Substitutions in an antibody Fv against a Bacteriovorax nuclease domain protein

The target is the Phage-Barnase-EndoU-ColicinE5/D-RelE like nuclease 3 domain-containing protein from unclassified Bacteriovorax.

Target sequence: MKPTSLSEIKISPANIGIALITKLEIDLVHVNYGLDCNTKKYKGKARSNFSEVEIANIFSSLEGLFLNPTGKKDEYLYFAYKIKYLKKFHLLAFCIHKNSINTAGIITLYKIKN

Starting heavy chain (HC) and light chain (LC) variable domains, each numbered sequentially: VH: QVQLQESGPGLVKPSETLSLTCTVSGGSVSSSDYFWGWIRQPPGKGLEWIGSIYVGVITFYNPSLKSRVTISVDTSKNQFSLKMNSMTAADTAVYYCAREPVPTITERRRDAAGLLDYWGQGTLVTVSS VL: QSALTQPPSVSGAPGQRVAISCTGSSANIGGGNSVHWYQQLPRTAPKLLIYGSDLRPSGVPDRFSGSQSGTSASLVITGLQPEDEADYFCQSYDYNNQYGVFGTGTKVTVL

Modelled complex:
């Protein structure tokens, strides 16, 4: 089985309108390698090298923005947004469980190629 | 530029399953920049969102339809598909596929969730006994 | 059902101004979500006309404009042309329905 690097980190609070986020849940392997949804395997080469600190800093930069969910399924609100980080656009996707609204689960962070 | 083309049967018998495919050209169905959606329009009536897929992550469905709808992707063919079970006469409609951009965070603070920037030409599906 | 409300029809003579209202609730337009507008010419697919409440895609004439305030949005067509005869639909994301909800549609008739 492939390893996971799931972790939970505290962040500088980020008020995104519908919630005040104080913690992130991150699987760094999933973020940096991505999952091929057809094969259910991680791609063989890392597409990025984000650290937990970088992800936390990117997320904290959302402070003061009103973000609407981009989807809802079961007990989760989903957010998928393009953001600018170090002058490049990135896709950031995360979810919030309605019963744990201070924790955002990072689904993906990915630099958009032009 | 991206183009979307629906394909599938134009006639479906009551209680049977509709299967439609949308072929994407000029872009990748697996792009993280987009959701891919299905919308329908009964003749002479308004538009109804059926569902959308964010490839590799999650699929969203109209709650009124979700018990009988499945959206899937075949990345090797650059296609996404709709299956809708238990068709009735009320499901007669033009079915469209469409592309939904992921919204961008800007200083404006207004998001663009739900935006459909490119549509297929549509395919009429008639449910007839 | 949870559709955004539009007048069923509006009409105007060539060169005139028409306005189409789109009325929602706190769960969509009133929650700060952008409003998108689509033009559907007879027997064709809808085409994006206005997005982000007031932005025009490349190729859309500046006689089309949009605005949003409170729980409502408006599409204005100035200098009405015969080719503007079409159905117009607004759309906004709705928290309660978990998707982008369309308006009921407005037929614009050019007299």
């Amino acid at each position: 089985m492939k390893p996971t690097s799931l972790s939970e980190i505290k962040i500088s609070p980020a008020n995104i309108g519908i919630a005040l986020i104080t913690k992130l849940e991150i699987d760094l392997v999933h973020v940096n390698y991505g999952l091929d949804c057809n094969t259910k395997k991680y791609k063989g080469k890392a597409r990025s090298n984000f650290s937990e600190v970088e992800i936390a800093n990117i997320f904290s930069s959302l402070e003061g923005l009103f973000l609407n969910p981009t989807g809802k399924k079961d007990e989760y609100l989903y957010f998928a947004y393009k953001i600018k980080y170090l002058k490049k656009f990135h896709l950031l996707a995360f979810c919030i469980h309605k019963n744990s609204i201070n924790t955002a689960g990072i689904i993906t962070l990915y630099k958009i190629k032009n | 530029q991206v183009q979307l083309q629906e394909s599938g049967p134009g006639l479906v018998k009551p209680s049977e399953t509709l299967s439609l495919t949308c072929t994407v050209s000029g872009g990748s169905v697996s792009s993280s920049d987009y959701f891919w959606g299905w919308i329908r329009q009964p003749p002479g009536k308004g538009l109804e969102w059926i569902g959308s897929i964010y490839v590799g992550v999650i699929t969203f469905y109209n709650p009124s339809l979700k018990s009988r709808v499945t959206i899937s992707v075949d990345t090797s063919k650059n296609q996404f598909s709709l299956k809708m079970n238990s068709m009735t006469a009320a499901d007669t409609a033009v079915y469209y596929c469409a592309r939904e951009p992921v919204p961008t965070i800007t200083e404006r603070r207004r998001d663009a969730a739900g935006l459909l920037d490119y549509w297929g030409q549509g395919t009429l599906v008639t449910v007839s006994s | 059902q949870s559709a955004l409300t539009q007048p069923p029809s509006v009409s105007g003579a060539p060169g005139q101004r028409v306005a189409i209202s789109c009325t929602g609730s706190s769960a969509n337009i009133g929650g700060g979500n952008s409003v998108h507008w689509y033009q559907q010419l007879p027997r064709t697919a809808p085409k994006l006309l206005i997005y982000g409440s007031d932005l025009r895609p490349s190729g859309v004439p500046d006689r089309f404009s949009g605005s949003q305030s409170g729980t409502s949005a408006s599409l204005v067509i100035t200098g009405l042309q015969p080719e503007d005869e079409a159905d117009y639909f607004c759309q906004s994301y709705d928290y309660n329905n978990q998707y982008g909800v369309f308006g009921t549609g407005t037929k614009v008739t050019v007299l």

The structures and effects on binding described here come from a prediction model, so they are presumably reasonable guesses, but none has been measured.

1. What happens with LC Gln98→Tyr, at a CDR-L3 position that rests against target Lys72? Predicted binding is improved. The tyrosine keeps that contact and also reaches target Pro69 and Leu77, probably because its ring covers these nonpolar side chains better than glutamine can. The substitution enters the working design, the best so far, on which each round builds.

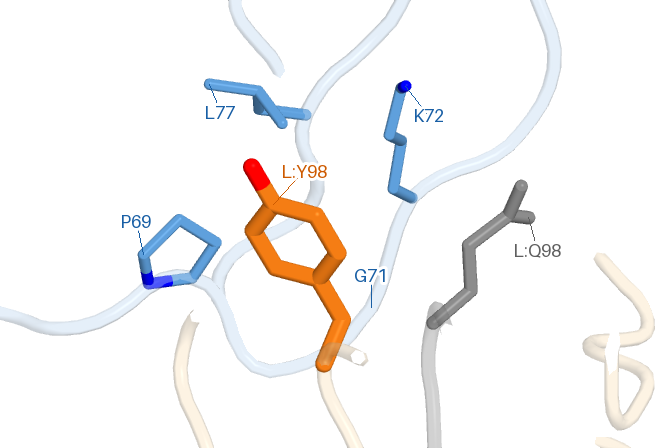
LC Gln98→Tyr near target Pro69, Gly71, Lys72 and Leu77, with the old side chain gray, the new one orange and target residues blue. Only one of the repeated predictions is pictured each time, with dashes for its possible hydrogen bonds; the text follows the consensus of the predictions, so the two can differ.

2. HC Tyr54, in CDR-H2, lies against target Ala80. What does HC Tyr54→Trp do? It leaves predicted binding essentially unchanged. Tryptophan touches target Ala93 as well as Ala80, but the smaller aromatic ring seems to be enough, and tyrosine stays.

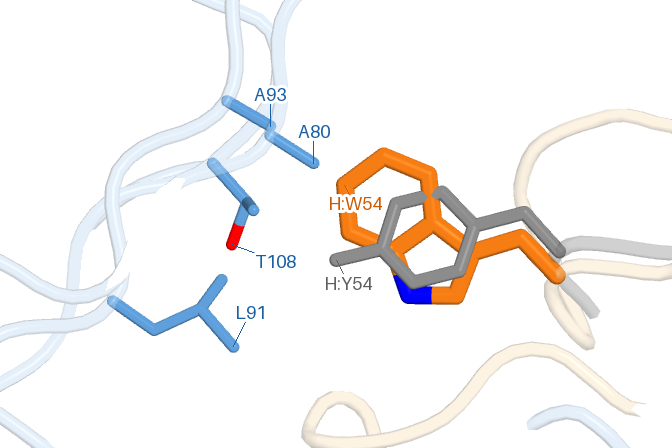
HC Tyr54→Trp beside target Ala80, Leu91, Ala93 and Thr108.

3. In CDR-H1, HC Phe35 contacts target Ala80, while HC Arg108 in CDR-H3 only grazes target Leu65. How does HC Phe35→Trp/Arg108→Lys fare? The predicted effect is strongly negative, and the pair is dropped. Tryptophan merely brushes target Thr70 and Ala80, lysine finds no lasting partner, and HC Pro103 loses target Thr70. The larger ring may fit poorly, although the two substitutions cannot be judged separately.

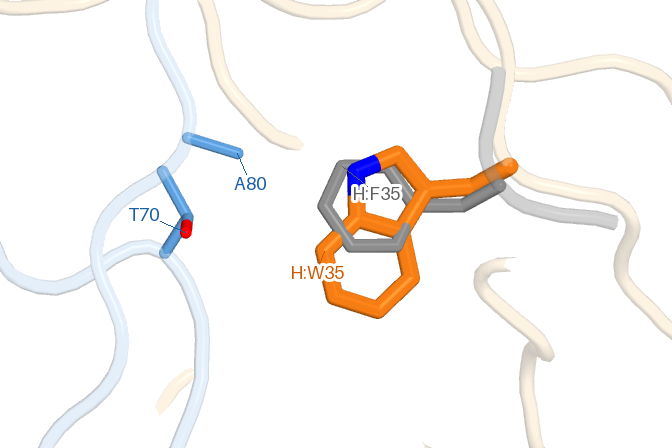
HC Phe35→Trp with target Thr70 and Ala80.

4. HC Pro103, in CDR-H3, sits against target Thr70 and Tyr81 and shares a backbone hydrogen bond with target Lys82. What follows from HC Pro103→Gln? Predicted binding is about the same, so proline remains. Glutamine gives up Thr70 but keeps the other interactions, which suggests that the backbone's position matters more here than the proline ring.

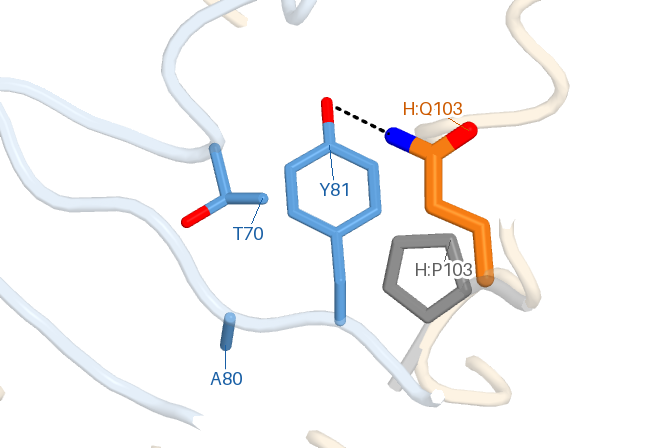
HC Pro103→Gln with target Thr70, Ala80 and Tyr81.

5. What about HC Phe60→Leu, where the CDR-H2 ring lies across target Gly71, Lys72 and Tyr78? Predicted binding is reduced, and phenylalanine stays. Leucine holds on to Gly71 alone. Being hydrophobic is apparently not sufficient, as a broad, flat ring can span a surface that a shorter, branched side chain cannot.

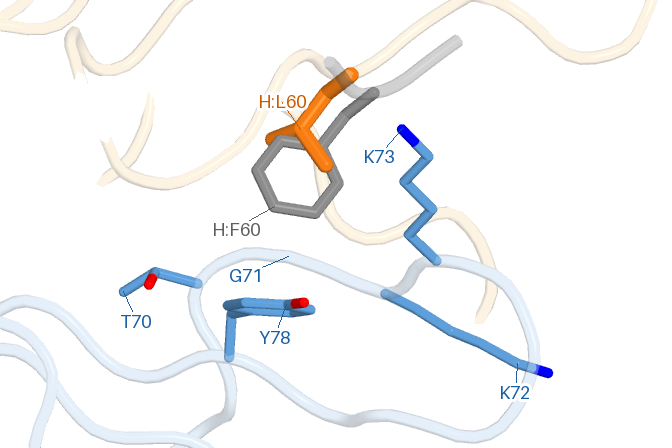
HC Phe60→Leu near target Gly71, Lys72, Lys73 and Tyr78.

6. HC Asp111, in CDR-H3, makes only glancing contact with target Asn68 and Tyr81 in the working design. How does HC Asp111→Tyr turn out? The predicted effect is roughly neutral, and the substitution is set aside. Tyrosine forms no persistent contact, so the target seems to make no use of its extra surface.

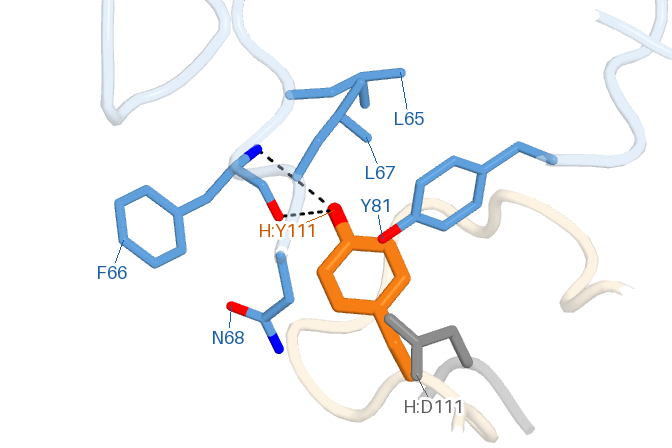
HC Asp111→Tyr near target Leu65, Phe66, Leu67, Asn68 and Tyr81.

7. Back at the CDR-H2 tyrosine over target Ala80, what comes of HC Tyr54→Lys? This time predicted binding is reduced, so tyrosine is retained. Lysine has no stable contact, and HC Val102 loses target Ala80 and Leu91, with HC Ser32 also leaving Leu91. A new salt bridge from HC Asp33 to target Lys82 does not make up the difference. Together with round 2, this suggests that the nonpolar patch suits an aromatic ring better than a flexible, charged chain.

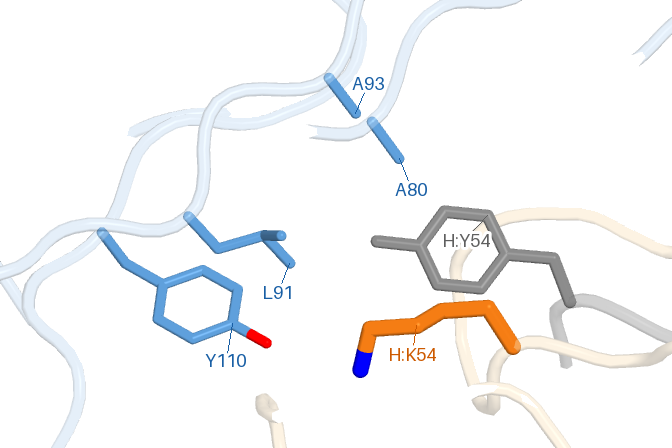
HC Tyr54→Lys beside target Ala80, Leu91, Ala93 and Tyr110.

8. LC Tyr93, in CDR-L3, touches target Asn68 and Pro69 and forms a hydrogen bond to the Pro69 backbone. What is the effect of LC Tyr93→Met? Predicted binding is sharply reduced, and methionine is rejected. The variant cannot be placed reliably on the target, so its contacts are unknown. Methionine lacks both the ring and the hydroxyl, and either loss could matter.

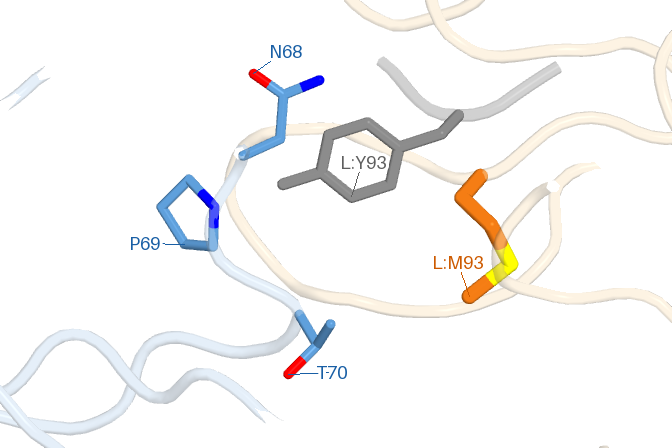
LC Tyr93→Met with target Asn68, Pro69 and Thr70.

9. HC Thr59, in CDR-H2, just skims target Lys73. Where does HC Thr59→Pro lead? The predicted effect is positive, and proline joins the working design. Both it and HC Phe60 now lie against target Lys73, while HC Ile58 lets go of that residue and HC Ser32 stops packing against target Tyr110. Proline restricts the backbone and may settle this stretch against the hydrocarbon part of the lysine.

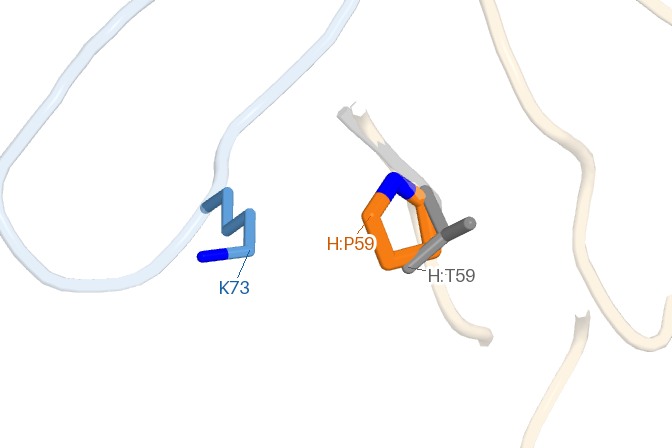
HC Thr59→Pro next to target Lys73.

10. What should we expect from HC Val102→Phe, given that this CDR-H3 valine nestles against target Ala80 and Tyr81? The predicted effect is large and negative, so valine stays. No trustworthy arrangement of the complex emerges. A plausible reading is that the ring is too bulky for a spot beside the loop's backbone pairing with target Lys82.

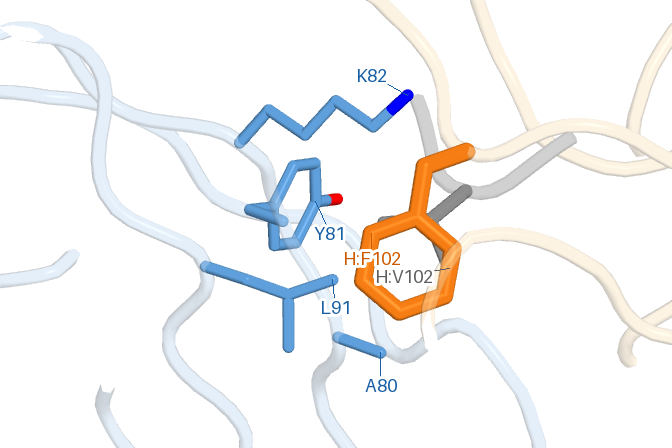
HC Val102→Phe, laid onto the earlier design's pose, with target Ala80, Tyr81, Lys82 and Leu91.

11. HC Asp33, in CDR-H1, hydrogen-bonds to target Tyr110, whereas LC Gly100, in CDR-L3, has no regular target contact. What does HC Asp33→Glu/LC Gly100→Pro bring? Predicted binding is improved, and both are carried forward. Glutamate trades the hydrogen bond for packing against target Lys82 and Leu91 and a salt bridge to that lysine. Proline stays off the target, and LC Asn33 and Tyr93 lose contacts with target Asn68. The longer acid's reach may help, as may a stiffer CDR-L3, but this round cannot assign the credit.

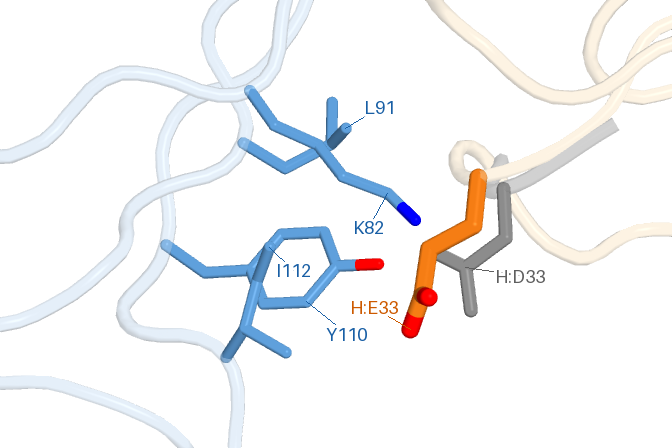
HC Asp33→Glu with target Lys82, Leu91, Tyr110 and Ile112.

12. HC Thr104, in CDR-H3, leans on target Lys82 and Phe89. How does HC Thr104→Ile compare? Predicted binding is practically unchanged, and threonine is kept. Isoleucine meets the same residues, so either branched side chain appears to serve, with or without a hydroxyl.

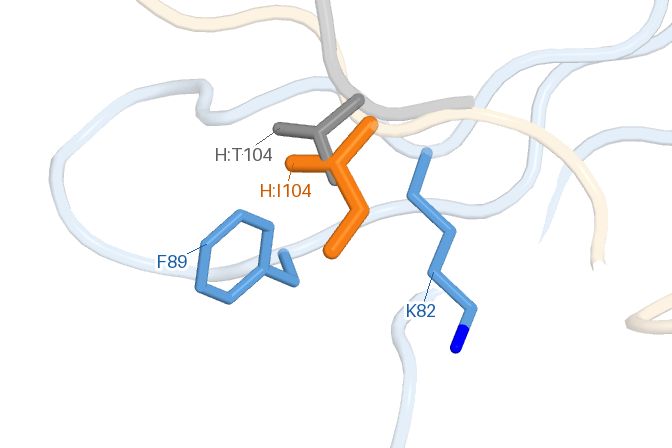
HC Thr104→Ile beside target Lys82 and Phe89.

13. What does the charge reversal HC Glu100→Arg do at a CDR-H3 position with no consistent target contact? The predicted effect is close to neutral, leaving glutamate in place. Arginine does form a hydrogen bond to the backbone of target Thr70, but the cost of ordering and desolvating its long side chain may cancel the gain.

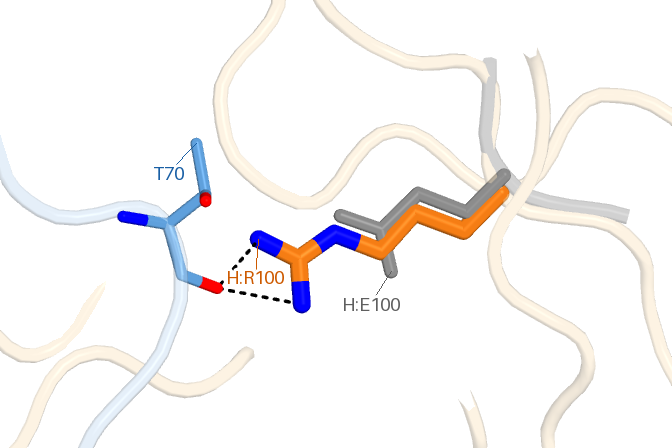
HC Glu100→Arg with target Thr70.

14. HC Phe60 now covers target Gly71, Lys72, Lys73 and Tyr78, and HC Arg109, in CDR-H3, has no settled target partner. What results from HC Phe60→Leu/Arg109→Met? Predicted binding is reduced, and neither is adopted. Methionine reaches target Leu65, but leucine is left only brushing target Thr70. Since leucine alone had a negative predicted effect in round 5, the missing ring is the likelier cause.

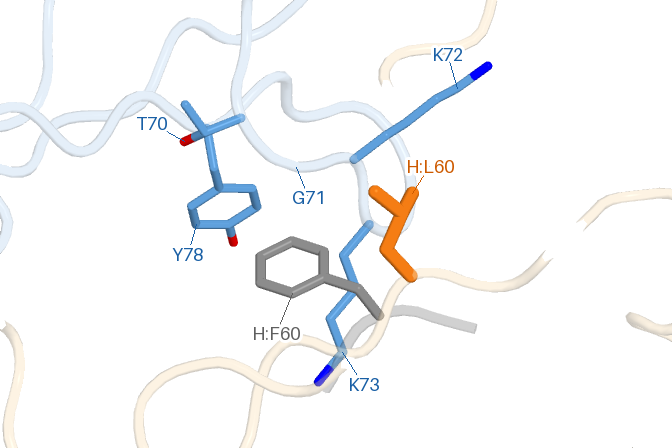
HC Phe60→Leu near target Thr70, Gly71, Lys72, Lys73 and Tyr78.

15. LC Tyr95, in CDR-L3, rests on target Asn68. What happens with LC Tyr95→Glu? Predicted binding stays about level, and the working design keeps tyrosine. Glutamate hardly reaches Asn68, but LC Asn33 regains its hydrogen bond to that residue, which perhaps compensates.

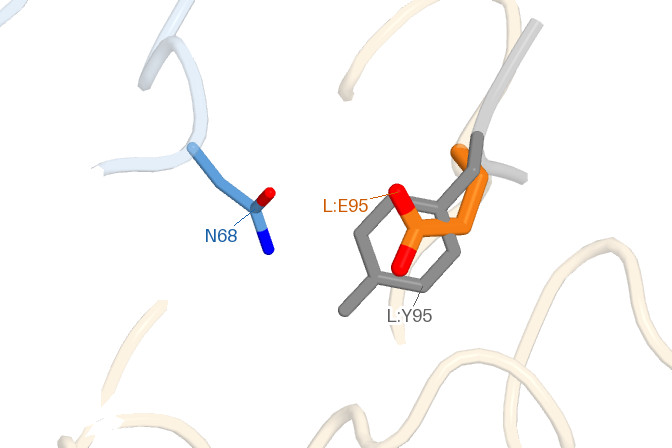
LC Tyr95→Glu next to target Asn68.

16. How does LC Asn96→Ser play out, at a CDR-L3 position in faint contact with target Lys72? Predicted binding is essentially unchanged, so asparagine remains. Serine's contact is just as faint, suggesting that neither side chain contributes much. Elsewhere, HC Val57 picks up target Lys43, and HC Thr75 loses its hydrogen bond to target Asn38.

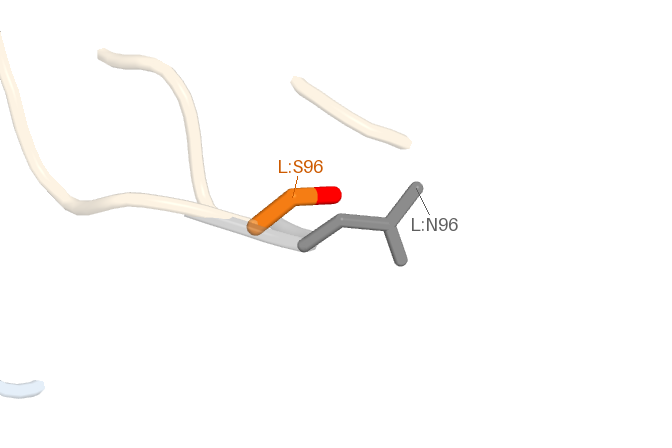
LC Asn96→Ser, with no target residue close enough to be drawn.

The best design overall comes from round 11 and carries HC Asp33→Glu/Thr59→Pro and LC Gln98→Tyr/Gly100→Pro. Its predicted binding is greatly improved over the start, and its interface is modelled with confidence.

Final sequence: VH: QVQLQESGPGLVKPSETLSLTCTVSGGSVSSSEYFWGWIRQPPGKGLEWIGSIYVGVIPFYNPSLKSRVTISVDTSKNQFSLKMNSMTAADTAVYYCAREPVPTITERRRDAAGLLDYWGQGTLVTVSS VL: QSALTQPPSVSGAPGQRVAISCTGSSANIGGGNSVHWYQQLPRTAPKLLIYGSDLRPSGVPDRFSGSQSGTSASLVITGLQPEDEADYFCQSYDYNNYYPVFGTGTKVTVL

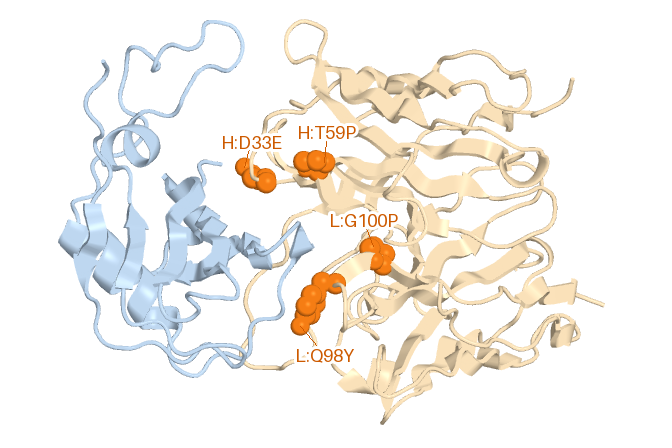
The whole final complex, with the target pale blue, the binder pale orange and the side chains that differ from the start as orange spheres.

So what does this target want from a binder? The predictions favor a CDR-H3 that runs along the target strand from Ala80 to Ile83, with HC Pro103 and Ile105 bonding backbone to backbone with target Lys82. Compact valine is preferred to phenylalanine at HC 102, while HC 103 tolerates glutamine and HC 104 isoleucine.

Around that loop, they favor aromatic rings: tyrosine or tryptophan at HC 54 over target Ala80, phenylalanine at HC 60 across target Gly71 to Lys73 and Tyr78, and tyrosines at LC 93 and LC 98 near target Pro69. Proline suits HC 59, against target Lys73. Glutamate at HC 33, bridging to target Lys82, and proline at LC 100 are supported only as a pair.

The predictions argue against leucine at HC 60, lysine at HC 54, methionine at LC 93, a bulky ring at HC 102 and the combination HC Phe35→Trp/Arg108→Lys. They show little to gain from the substitutions tried at HC 100, HC 111, LC 95 and LC 96, even where a new hydrogen bond appears.